# Substitutions in a minibinder against an Fe2OG dioxygenase domain-containing protein

The starting design is a 92-residue minibinder that lays its helices 2 and 3 against an Fe2OG dioxygenase domain-containing protein from the Bacteroidota/Chlorobiota group. All structures and binding effects described here are computed predictions, not measurements.

Target: MQTKTNNLPRHGATSLLLNREEVDLFLDYLVETEPEPARIHQQGEKTEEKSIRDAEIRFIDEKQTRLYKILNKIAISANKYFKYDINGIEKAQIITYKAPSNGYQYHMDIGAEGTPANRKISMSLLLNDDFEGGEICFRYNENEMCKRPETGEAVIFSSFLSHKVKPITKGERFVVVAWFTGPPFR

Starting design: MKKDDFFDSFLSLAEQQEGILSKYNKNKSSGDDAVKAKAIRELNQVFVQLFELYEALEEEDDKDEDIKELMKLADDRMDVVLDAKYIVKYKQ

Folding the sequences together gives this model.
């Protein structure tokens, strides 16, 4: 896997590029499955709130061992950079943002009520490029850095980094999201 | 790393994976969550080492047919490890 760090925070984020065969395995799963509306955690309530997260979800069943082989390889390669204590992978998802979509507002994958405390490394793997908008953005101190990944590019970051997805204005954005887990940060 | 060392490493990892599942099957009737957790942790370690072996083979300058075959064996064994984890997590 090739490392790419353009337009990413210098601390706590990196990226890897998958080959076409690996991307196609995820796309095959996407075509064969049906999504459901994405939800967020708000004050102990799971709800659909398009102004905060405007997307659809496909869960990747753990019996999809060919897909989880790819995810485990990503976790091991990425953790050469992070060097966190990692012992698992939360059930992964394929997320669809269909235009018009407000994307996903700034959030962290840990720290909010109801979010899993054991998330350590977050991954966003882009599956296609035939959409407009949808850049992933990070804020670090008062700076914002936005990136439009390549198809097959996994953006990988510490789960405590605040990030968002810009609105999708045309087409559909397909992305695999995964969380590599371990003992909570100390 | 010489080809014999690579092959010995693969065999050791394959034997470890088979041993982990055999030990889990002998102890699973206890109903102890620690037995399941231990098997999962050990299978994760085997997966990591198989991938490291695969990477080492991939870095060889001259990949003859023996190296290519061993890369496939390591990659296929990673699938076997994940199937074993699924069995431990979800089947009796």
């Amino acid at each position: 896997m090739q490392t790419k760090t353009n337009n990413l925070p210098r601390h706590g984020a990196t990226s890897l590029l998958l080959n076409r065969e690996e991307v196609d395995l995820f796309l095959d799963y996407l075509v064969e499955t049906e999504p459901e509306p994405a939800r967020i955690h708000q004050q102990g309530e799971k709800t659909e709130e398009k102004s905060i997260r405007d997307a659809e979800i496909r869960f990747i069943d753990e019996k999809q061992t060919r897909l989880y082989k790819i995810l485990n390889k990503i976790a091991i390669s990425a953790n050469k950079y992070f060097k966190y204590d990692i012992n698992g992978i939360e059930k992964a998802q394929i997320i669809t943002y269909k235009a018009p979509s407000n994307g996903y507002q700034y959030h962290m994958d840990i720290g909010a009520e109801g979010t899993p405390a054991n998330r350590k490394i977050s991954m966003s793997l882009l599956l296609n490029d035939d959409f407009e908008g949808g850049e992933i953005c990070f804020r670090y101190n008062e700076n914002e850095m936005c990136k439009r990944p390549e198809t097959g590019e996994a953006v990988i970051f510490s789960s405590f980094l605040s990030h968002k997805v810009k609105p999708i204005t045309k087409g559909e954005r397909f992305v695999v999201v995964a969380w590599f887990t371990g003992p909570p940060f100390r | 790393m010489k080809k014999d060392d690579f092959f010995d490493s693969f065999l050791s990892l394959a034997e470890q994976q088979e041993g982990i599942l055999s030990k889990y099957n002998k102890n699973k009737s206890s109903g102890d969550d620690a037995v399941k957790a231990k098997a999962i942790r050990e299978l994760n370690q085997v997966f990591v080492q198989l991938f490291e072996l695969y990477e080492a083979l991939e870095e060889e300058d001259d990949k003859d047919e023996d190296i290519k075959e061993l890369m496939k064996l390591a990659d296929d064994r990673m699938d076997v490890v994940l199937d074993a984890k699924y069995i431990v997590k979800y089947k009796q």

The site centers on a lysine-rich target helix running from T65 to K80. From binder helix 2, F47, V48 and F51 gather around target I76, E55 pairs with target K80, and N44 hydrogen-bonds to the backbone of target N87.

From binder helix 3, D75 forms salt bridges with target K69 and K73, and D79 with K69, while M78 and L82 add nonpolar contact. Binder D83 hydrogen-bonds to target T65, and binder Y86, K89 and Y90 meet the target loop carrying E62 and K63.

## Y54->W and D79->E

This mutant ranks far higher than the start and becomes the running best. Binder E79 keeps the salt bridge to target K69 and also lies against R66, although binder D83 loses its hydrogen bond to T65. Neither tyrosine nor tryptophan at binder position 54 touches the target consistently. Glutamate's extra reach toward a basic patch is a plausible benefit, but the two substitutions are not separated.

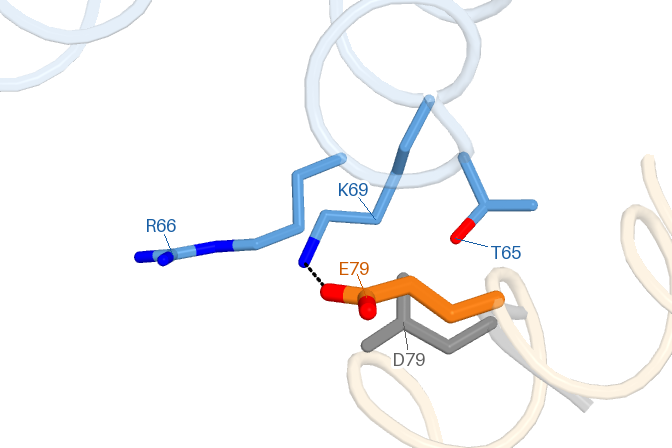
Binder D79->E near target T65, R66 and K69, with the old side chain gray, the new one orange and target residues blue. Throughout, dashed lines are the polar contacts of just the one model drawn; the text follows the consensus of the predictions, so the two can differ.

## F47->W and E79->D

The pair ranks far lower than the running best, and the complex cannot be modelled reliably. Binder F47 had rested on target K69, N72 and I76, where a larger ring may not fit. Returning to aspartate also shortens the side chain that reached target R66, so either change could matter.

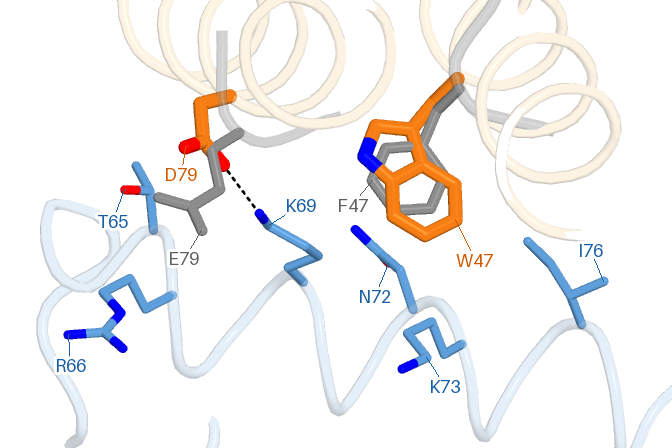
Binder F47->W and E79->D with target T65, R66, K69, N72, K73 and I76.

## R41->V, N44->Y and E52->Y

Together these rank far lower. Binder Y44 trades a backbone hydrogen bond at target N87 for one to N72, and also touches target I86, N87 and G88. Binder V41 newly meets target N87, and Y52 meets I76 and K80. However, the binder moves, and its K89 and Y90 lose their polar links to target E62. The added contacts seem to come at the expense of the original seating.

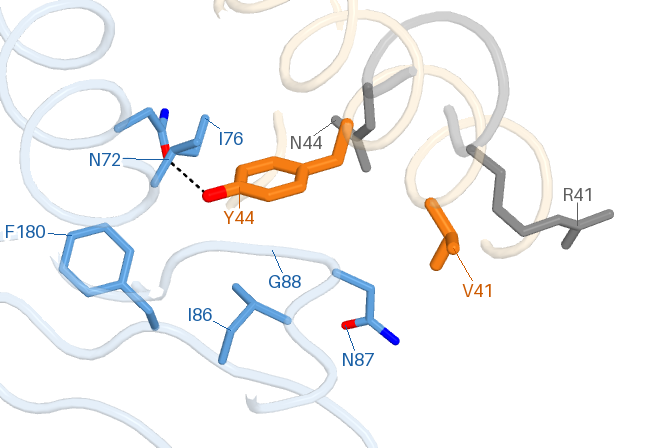
Binder N44->Y and R41->V near target N72, I76, I86, N87 and G88.

## F51->V and Y86->I

The result ranks far lower. Binder V51 still touches target I76 but no longer reaches K73, whose aliphatic stem suits a phenyl ring. Binder I86 keeps the tyrosine's contacts with target E62 and K63, though binder Y90 stops resting on E62. The missing ring at 51 is a plausible cost.

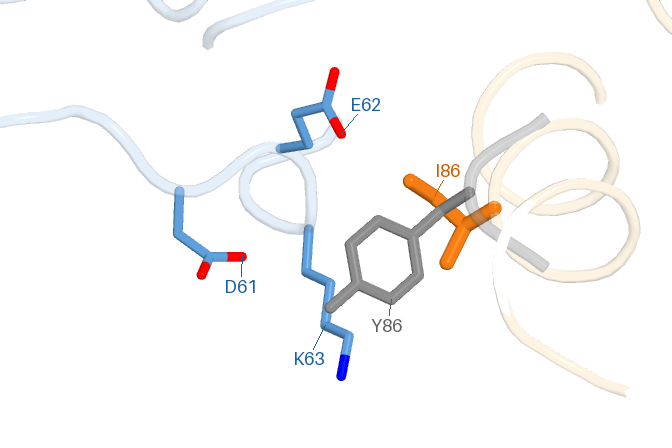
Binder Y86->I beside target D61, E62 and K63.

## V48->I, D83->Q and Y86->I

This combination ranks higher and is carried forward as the running best. Binder I48 offers a slightly larger hydrophobic side chain to target I76. Binder Q83 settles against target T65, which the aspartate only grazed, and E79 gains a hydrogen bond to the same threonine. Binder I86 keeps contact with target K63, but neither it nor Y90 now rests on E62, although Y90 still hydrogen-bonds there.

No single substitution can be credited. Since Y86->I is tolerated here, F51->V looks the likelier problem in the previous mutant.

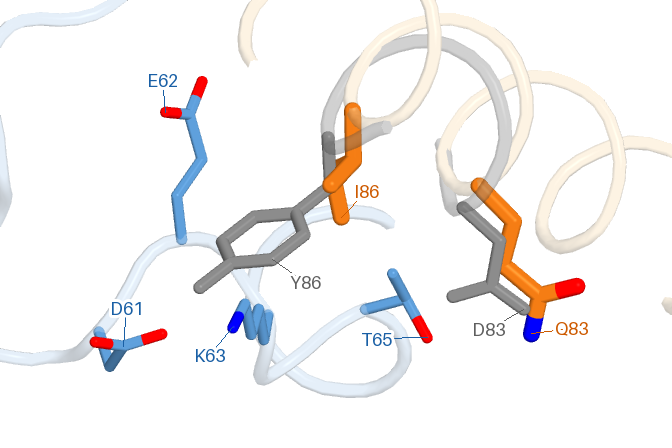
Binder Y86->I and D83->Q with target D61, E62, K63 and T65.

## I48->Y, D75->Y and Y90->I

The mutant ranks far lower, with no dependable docked structure. Tyrosine at binder 75 removes the charge that paired with target K69 and K73, and isoleucine at 90 cannot hydrogen-bond to target E62. A ring at 48 may also crowd target I76. Any of these could contribute.

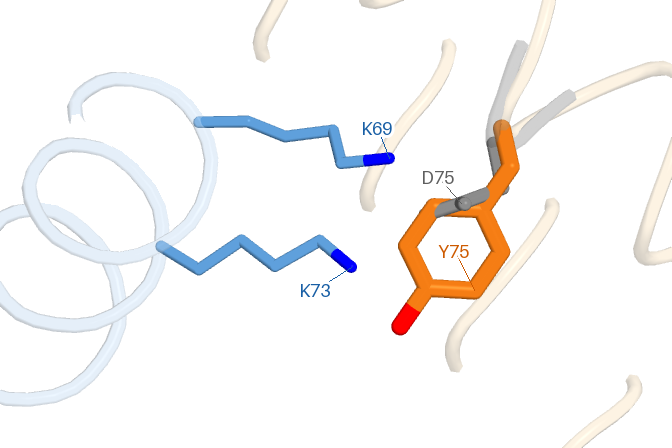
Binder D75->Y near target K69 and K73, with the mutant laid onto the earlier design's pose.

## G19->D and N44->Y

These two rank far lower. Binder position 19, in helix 1, stays off the interface. Binder N44 only brushes target N87 in the running best, whereas Y44 hydrogen-bonds to target N72 and spreads over I86, N87 and G88. Binder R41 and Q45 gain contacts nearby, but the binder shifts and its I86 leaves target K63. The repeated displacement points to the tyrosine, though an effect of D19 on the fold is possible.

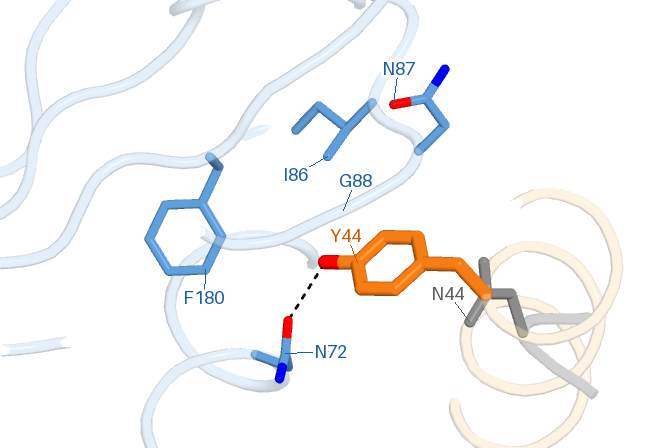
Binder N44->Y among target N72, I86, N87, G88 and F180.

## N44->Y, F51->V and D66->E

Against the running best, this mutant ranks far lower. Binder Y44 makes the same contacts as before, and again the binder is displaced. Binder V51 touches both target K73 and I76 this time, and binder E66 has no lasting target contact. Elsewhere, binder F47 loses target K69, E79 loses R66, and I86 loses K63, suggesting that the new seating loosens the established interface.

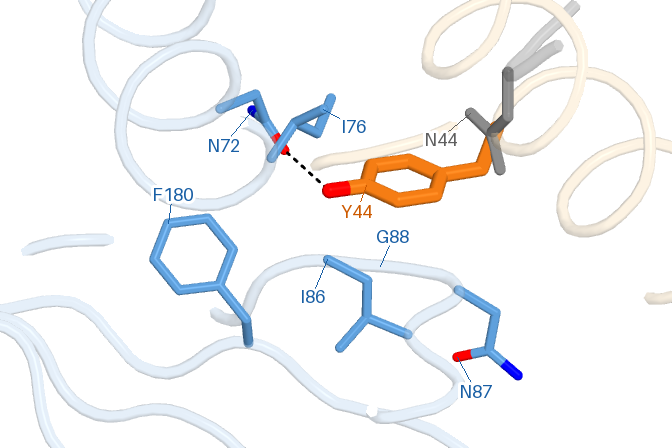
Binder N44->Y with target N72, I76, I86, N87 and G88.

## N44->R, D75->N and K89->F

This set ranks far lower, and its placement on the target is too uncertain to interpret. Asparagine at binder 75 keeps aspartate's size but lacks the charge for target K69 and K73. Phenylalanine at 89 cannot form the salt bridge to target E62, and arginine adds bulk and charge at 44. Lost charge pairing is a reasonable, unproven explanation.

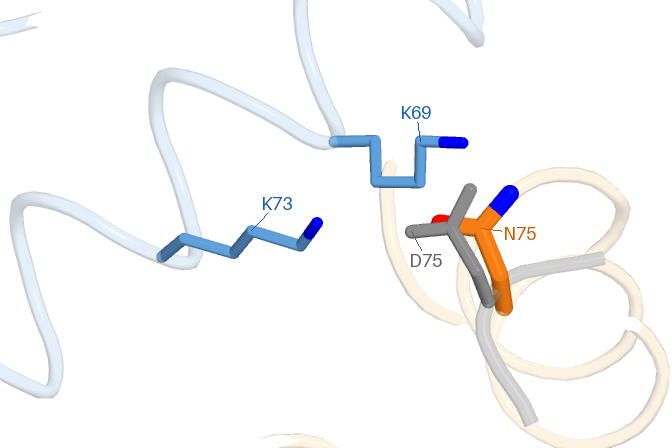
Binder D75->N near target K69 and K73, with the mutant superposed on the earlier design's pose.

## E79->L, I86->V and K89->R

The three rank lower. Binder L79 still lies against target T65 and R66, but gives up the hydrogen bond to T65 and the salt bridge to K69. Binder D75 also sits less closely against K69. Binder V86 and R89 preserve the contacts with target K63 and E62, respectively, so the missing carboxylate is the likeliest cause.

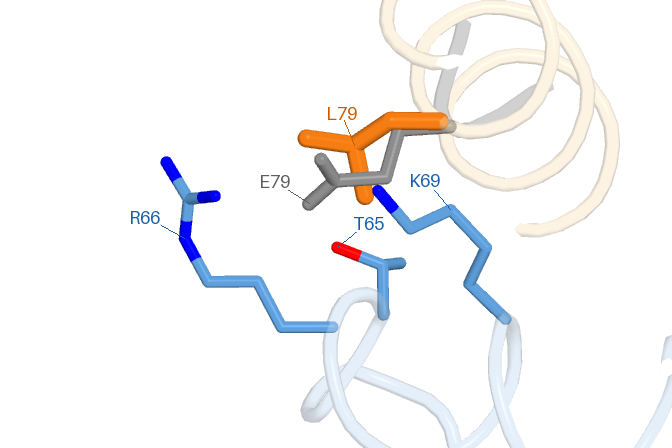
Binder E79->L beside target T65, R66 and K69.

## M78->E, E79->S and L82->M

This mutant ranks far lower and yields no trustworthy complex. Binder M78 had covered target K69 and K73, and L82 had nestled among T65, Y68 and K69. Glutamate at 78 might pair with the lysines, but offers their stems less nonpolar surface. Serine at 79 is short and uncharged, and methionine at 82 is more flexible than leucine. Their effects cannot be separated.

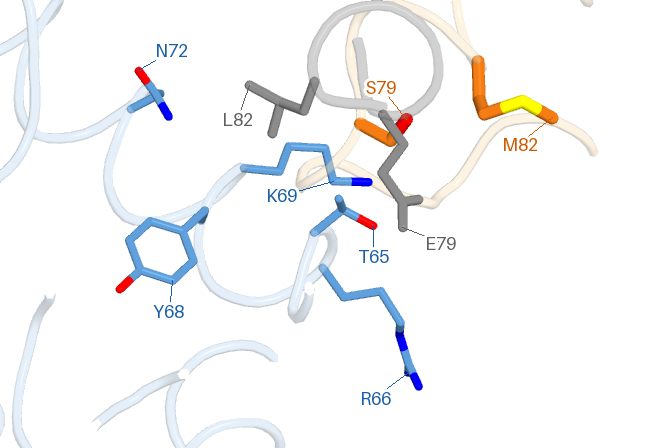
Binder L82->M and E79->S near target T65, R66, Y68, K69 and N72, with the mutant laid onto the earlier design's pose.

## I48->Y and L82->F

The double mutant ranks far lower, and no reliable binding mode emerges. Both substitutions put rings where aliphatic side chains met the target helix, binder 48 at target I76 and binder 82 at T65, Y68 and K69. Crowding at either spot could keep the helices apart.

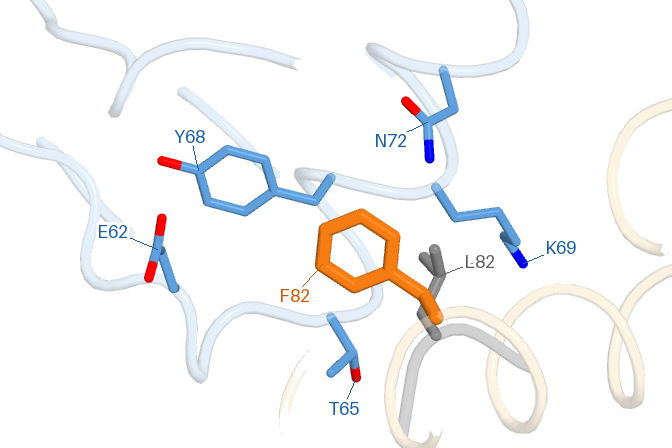
Binder L82->F with target E62, T65, Y68, K69 and N72.

## I48->T and I86->Y

This pair ranks about level with the running best, which is retained. Binder T48, beta-branched like valine and isoleucine, still touches target I76. Binder Y86 and Y90 both regain close contact with target E62, while E79 loses its hydrogen bond to T65. Both positions appear to have some latitude, although opposing effects may cancel.

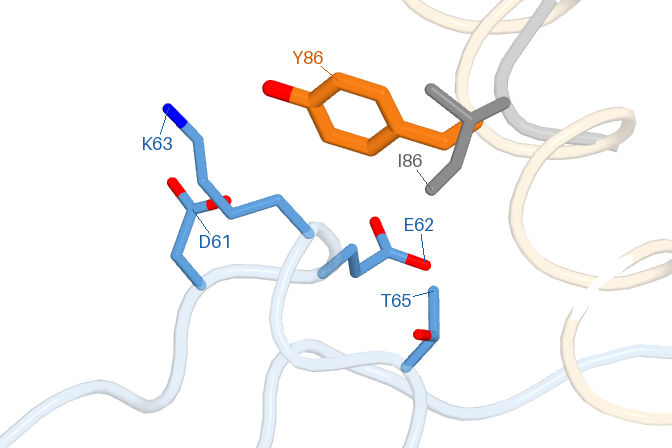
Binder I86->Y beside target D61, E62, K63 and T65.

## N44->T, F51->L and E79->V

Here the design ranks far lower. Binder T44, like the asparagine, only skims target N87, and L51 keeps contact with K73 and I76. Binder V79, however, hardly reaches target T65 or K69 and makes no polar link. Binder M78 loses target K73, L82 loses T65 and I86 loses K63, while Y90 gains contact with E62. A short, uncharged residue at 79 may undermine the seating of helix 3.

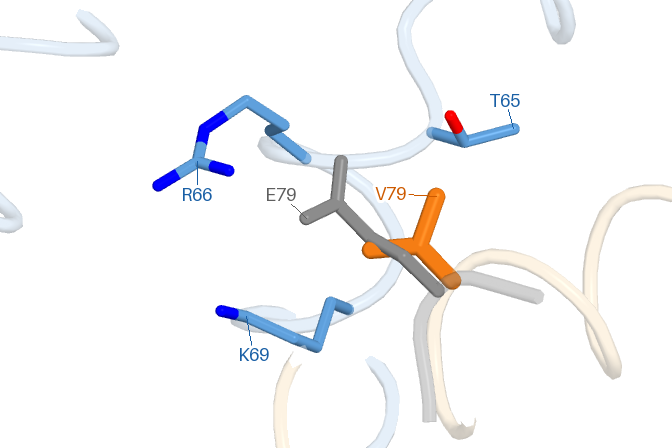
Binder E79->V near target T65, R66 and K69.

## N44->Q, I48->P and Q83->A

The triple mutant ranks far lower. Binder Q44 hydrogen-bonds to the backbone of target N87. Binder A83 touches target T65 and Y68 and makes a backbone hydrogen bond with N72. Binder P48 is almost out of contact with target I76. Proline also lacks the amide hydrogen a helix needs, so distortion of helix 2 may outweigh the new contacts.

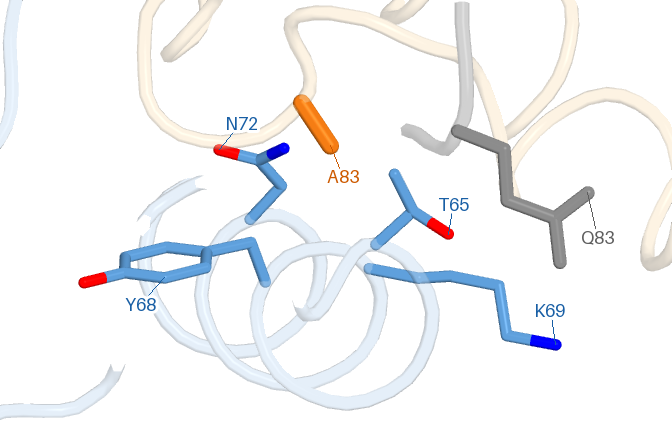
Binder Q83->A near target T65, Y68, K69 and N72, with the old binder laid onto the new pose.

## D75->W and Y90->E

These substitutions rank far lower. Binder W75 lies against target K69 and K73 and makes a backbone hydrogen bond with K69, but the salt bridges are gone. Binder E90 loses the link to target E62, which probably repels it. Binder F47 also loses target K69, M78 loses K73, and E79 loses its hydrogen bond to T65.

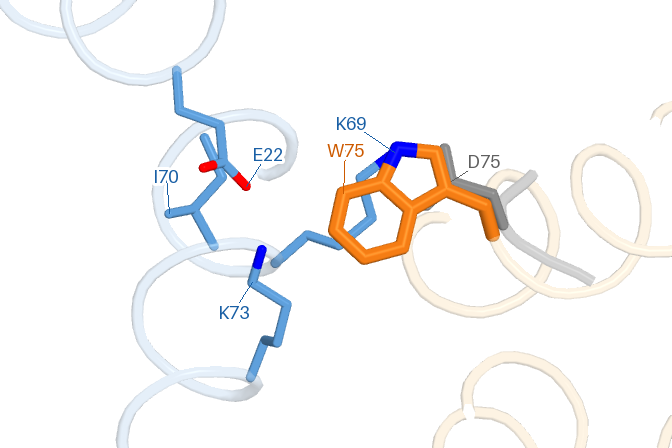
Binder D75->W with target E22, K69, I70 and K73.

## F51->T, K72->E and K85->Q

The mutant ranks far lower. Binder positions 72 and 85 make no persistent target contact before or after. Binder T51 touches target I76 but loses K73, which binder F47 picks up, and binder I86 slips off target K63. The small polar replacement for F51 is the main suspect, though the charge changes could act indirectly.

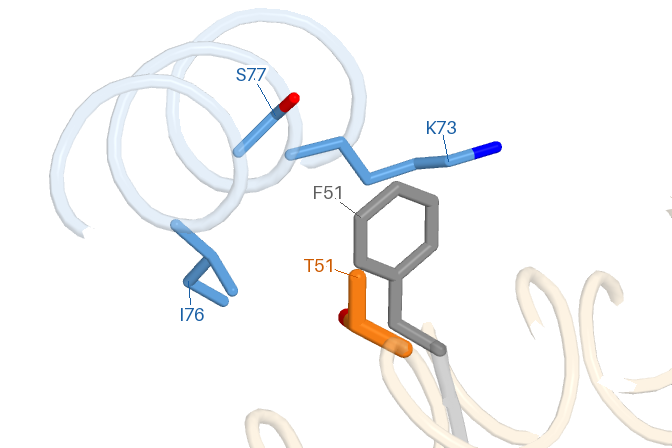
Binder F51->T near target K73, I76 and S77.

## I48->F and Q83->D

This pair ranks far lower. Binder F48 still meets target I76. Binder D83 hydrogen-bonds to target T65, but E79 loses all contact with that threonine. Those changes do not readily explain so large a drop, since E79 also loses its hydrogen bond in the I48->T, I86->Y mutant at little cost. The ring at 48 may fit poorly.

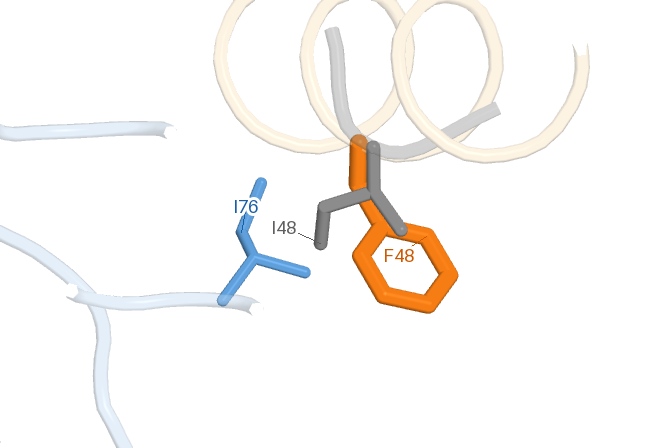
Binder I48->F against target I76.

## The final design and what the target favors

The best design overall carries V48->I, Y54->W, D79->E, D83->Q and Y86->I. It ranks far higher than the start, and its interface is predicted with confidence.

Final design: MKKDDFFDSFLSLAEQQEGILSKYNKNKSSGDDAVKAKAIRELNQVFIQLFELWEALEEEDDKDEDIKELMKLADDRMEVVLQAKIIVKYKQ

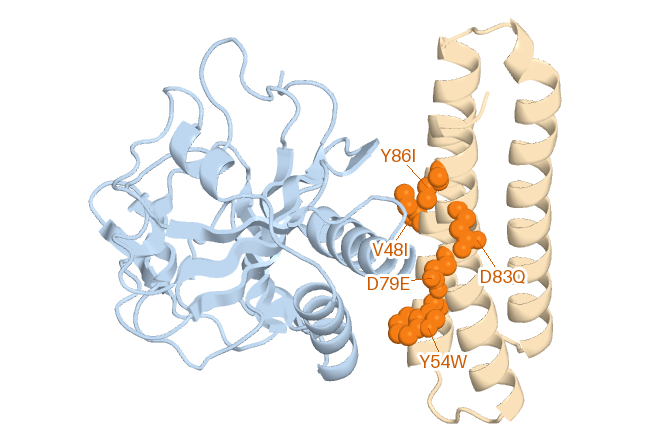
The final complex, with the target pale blue, the binder pale orange and side chains that differ from the start as orange spheres.

Because every mutant combines substitutions, preferences at single positions remain inferences. Around target I76, the predictions favor phenylalanine at binder 47 and 51, with a compact beta-branched residue at 48. Binder M78 and L82 continue this nonpolar surface along the target's lysine stems and Y68.

The target's basic residues favor acidic partners: binder D75 for K69 and K73, E55 for K80, and the longer glutamate at 79, which spans T65, R66 and K69. Binder Q83 suits target T65. At the target loop, the predictions support isoleucine or tyrosine at binder 86, a positive charge at 89 and tyrosine at 90, the last two facing E62.

The predictions argue against removing the charge at binder 75 or 79, shrinking F51, enlarging F47 or L82, and placing a ring or proline at 48. Binder 44 is best left as asparagine, since tyrosine there adds contacts but consistently accompanies a displaced binder and a much lower rank.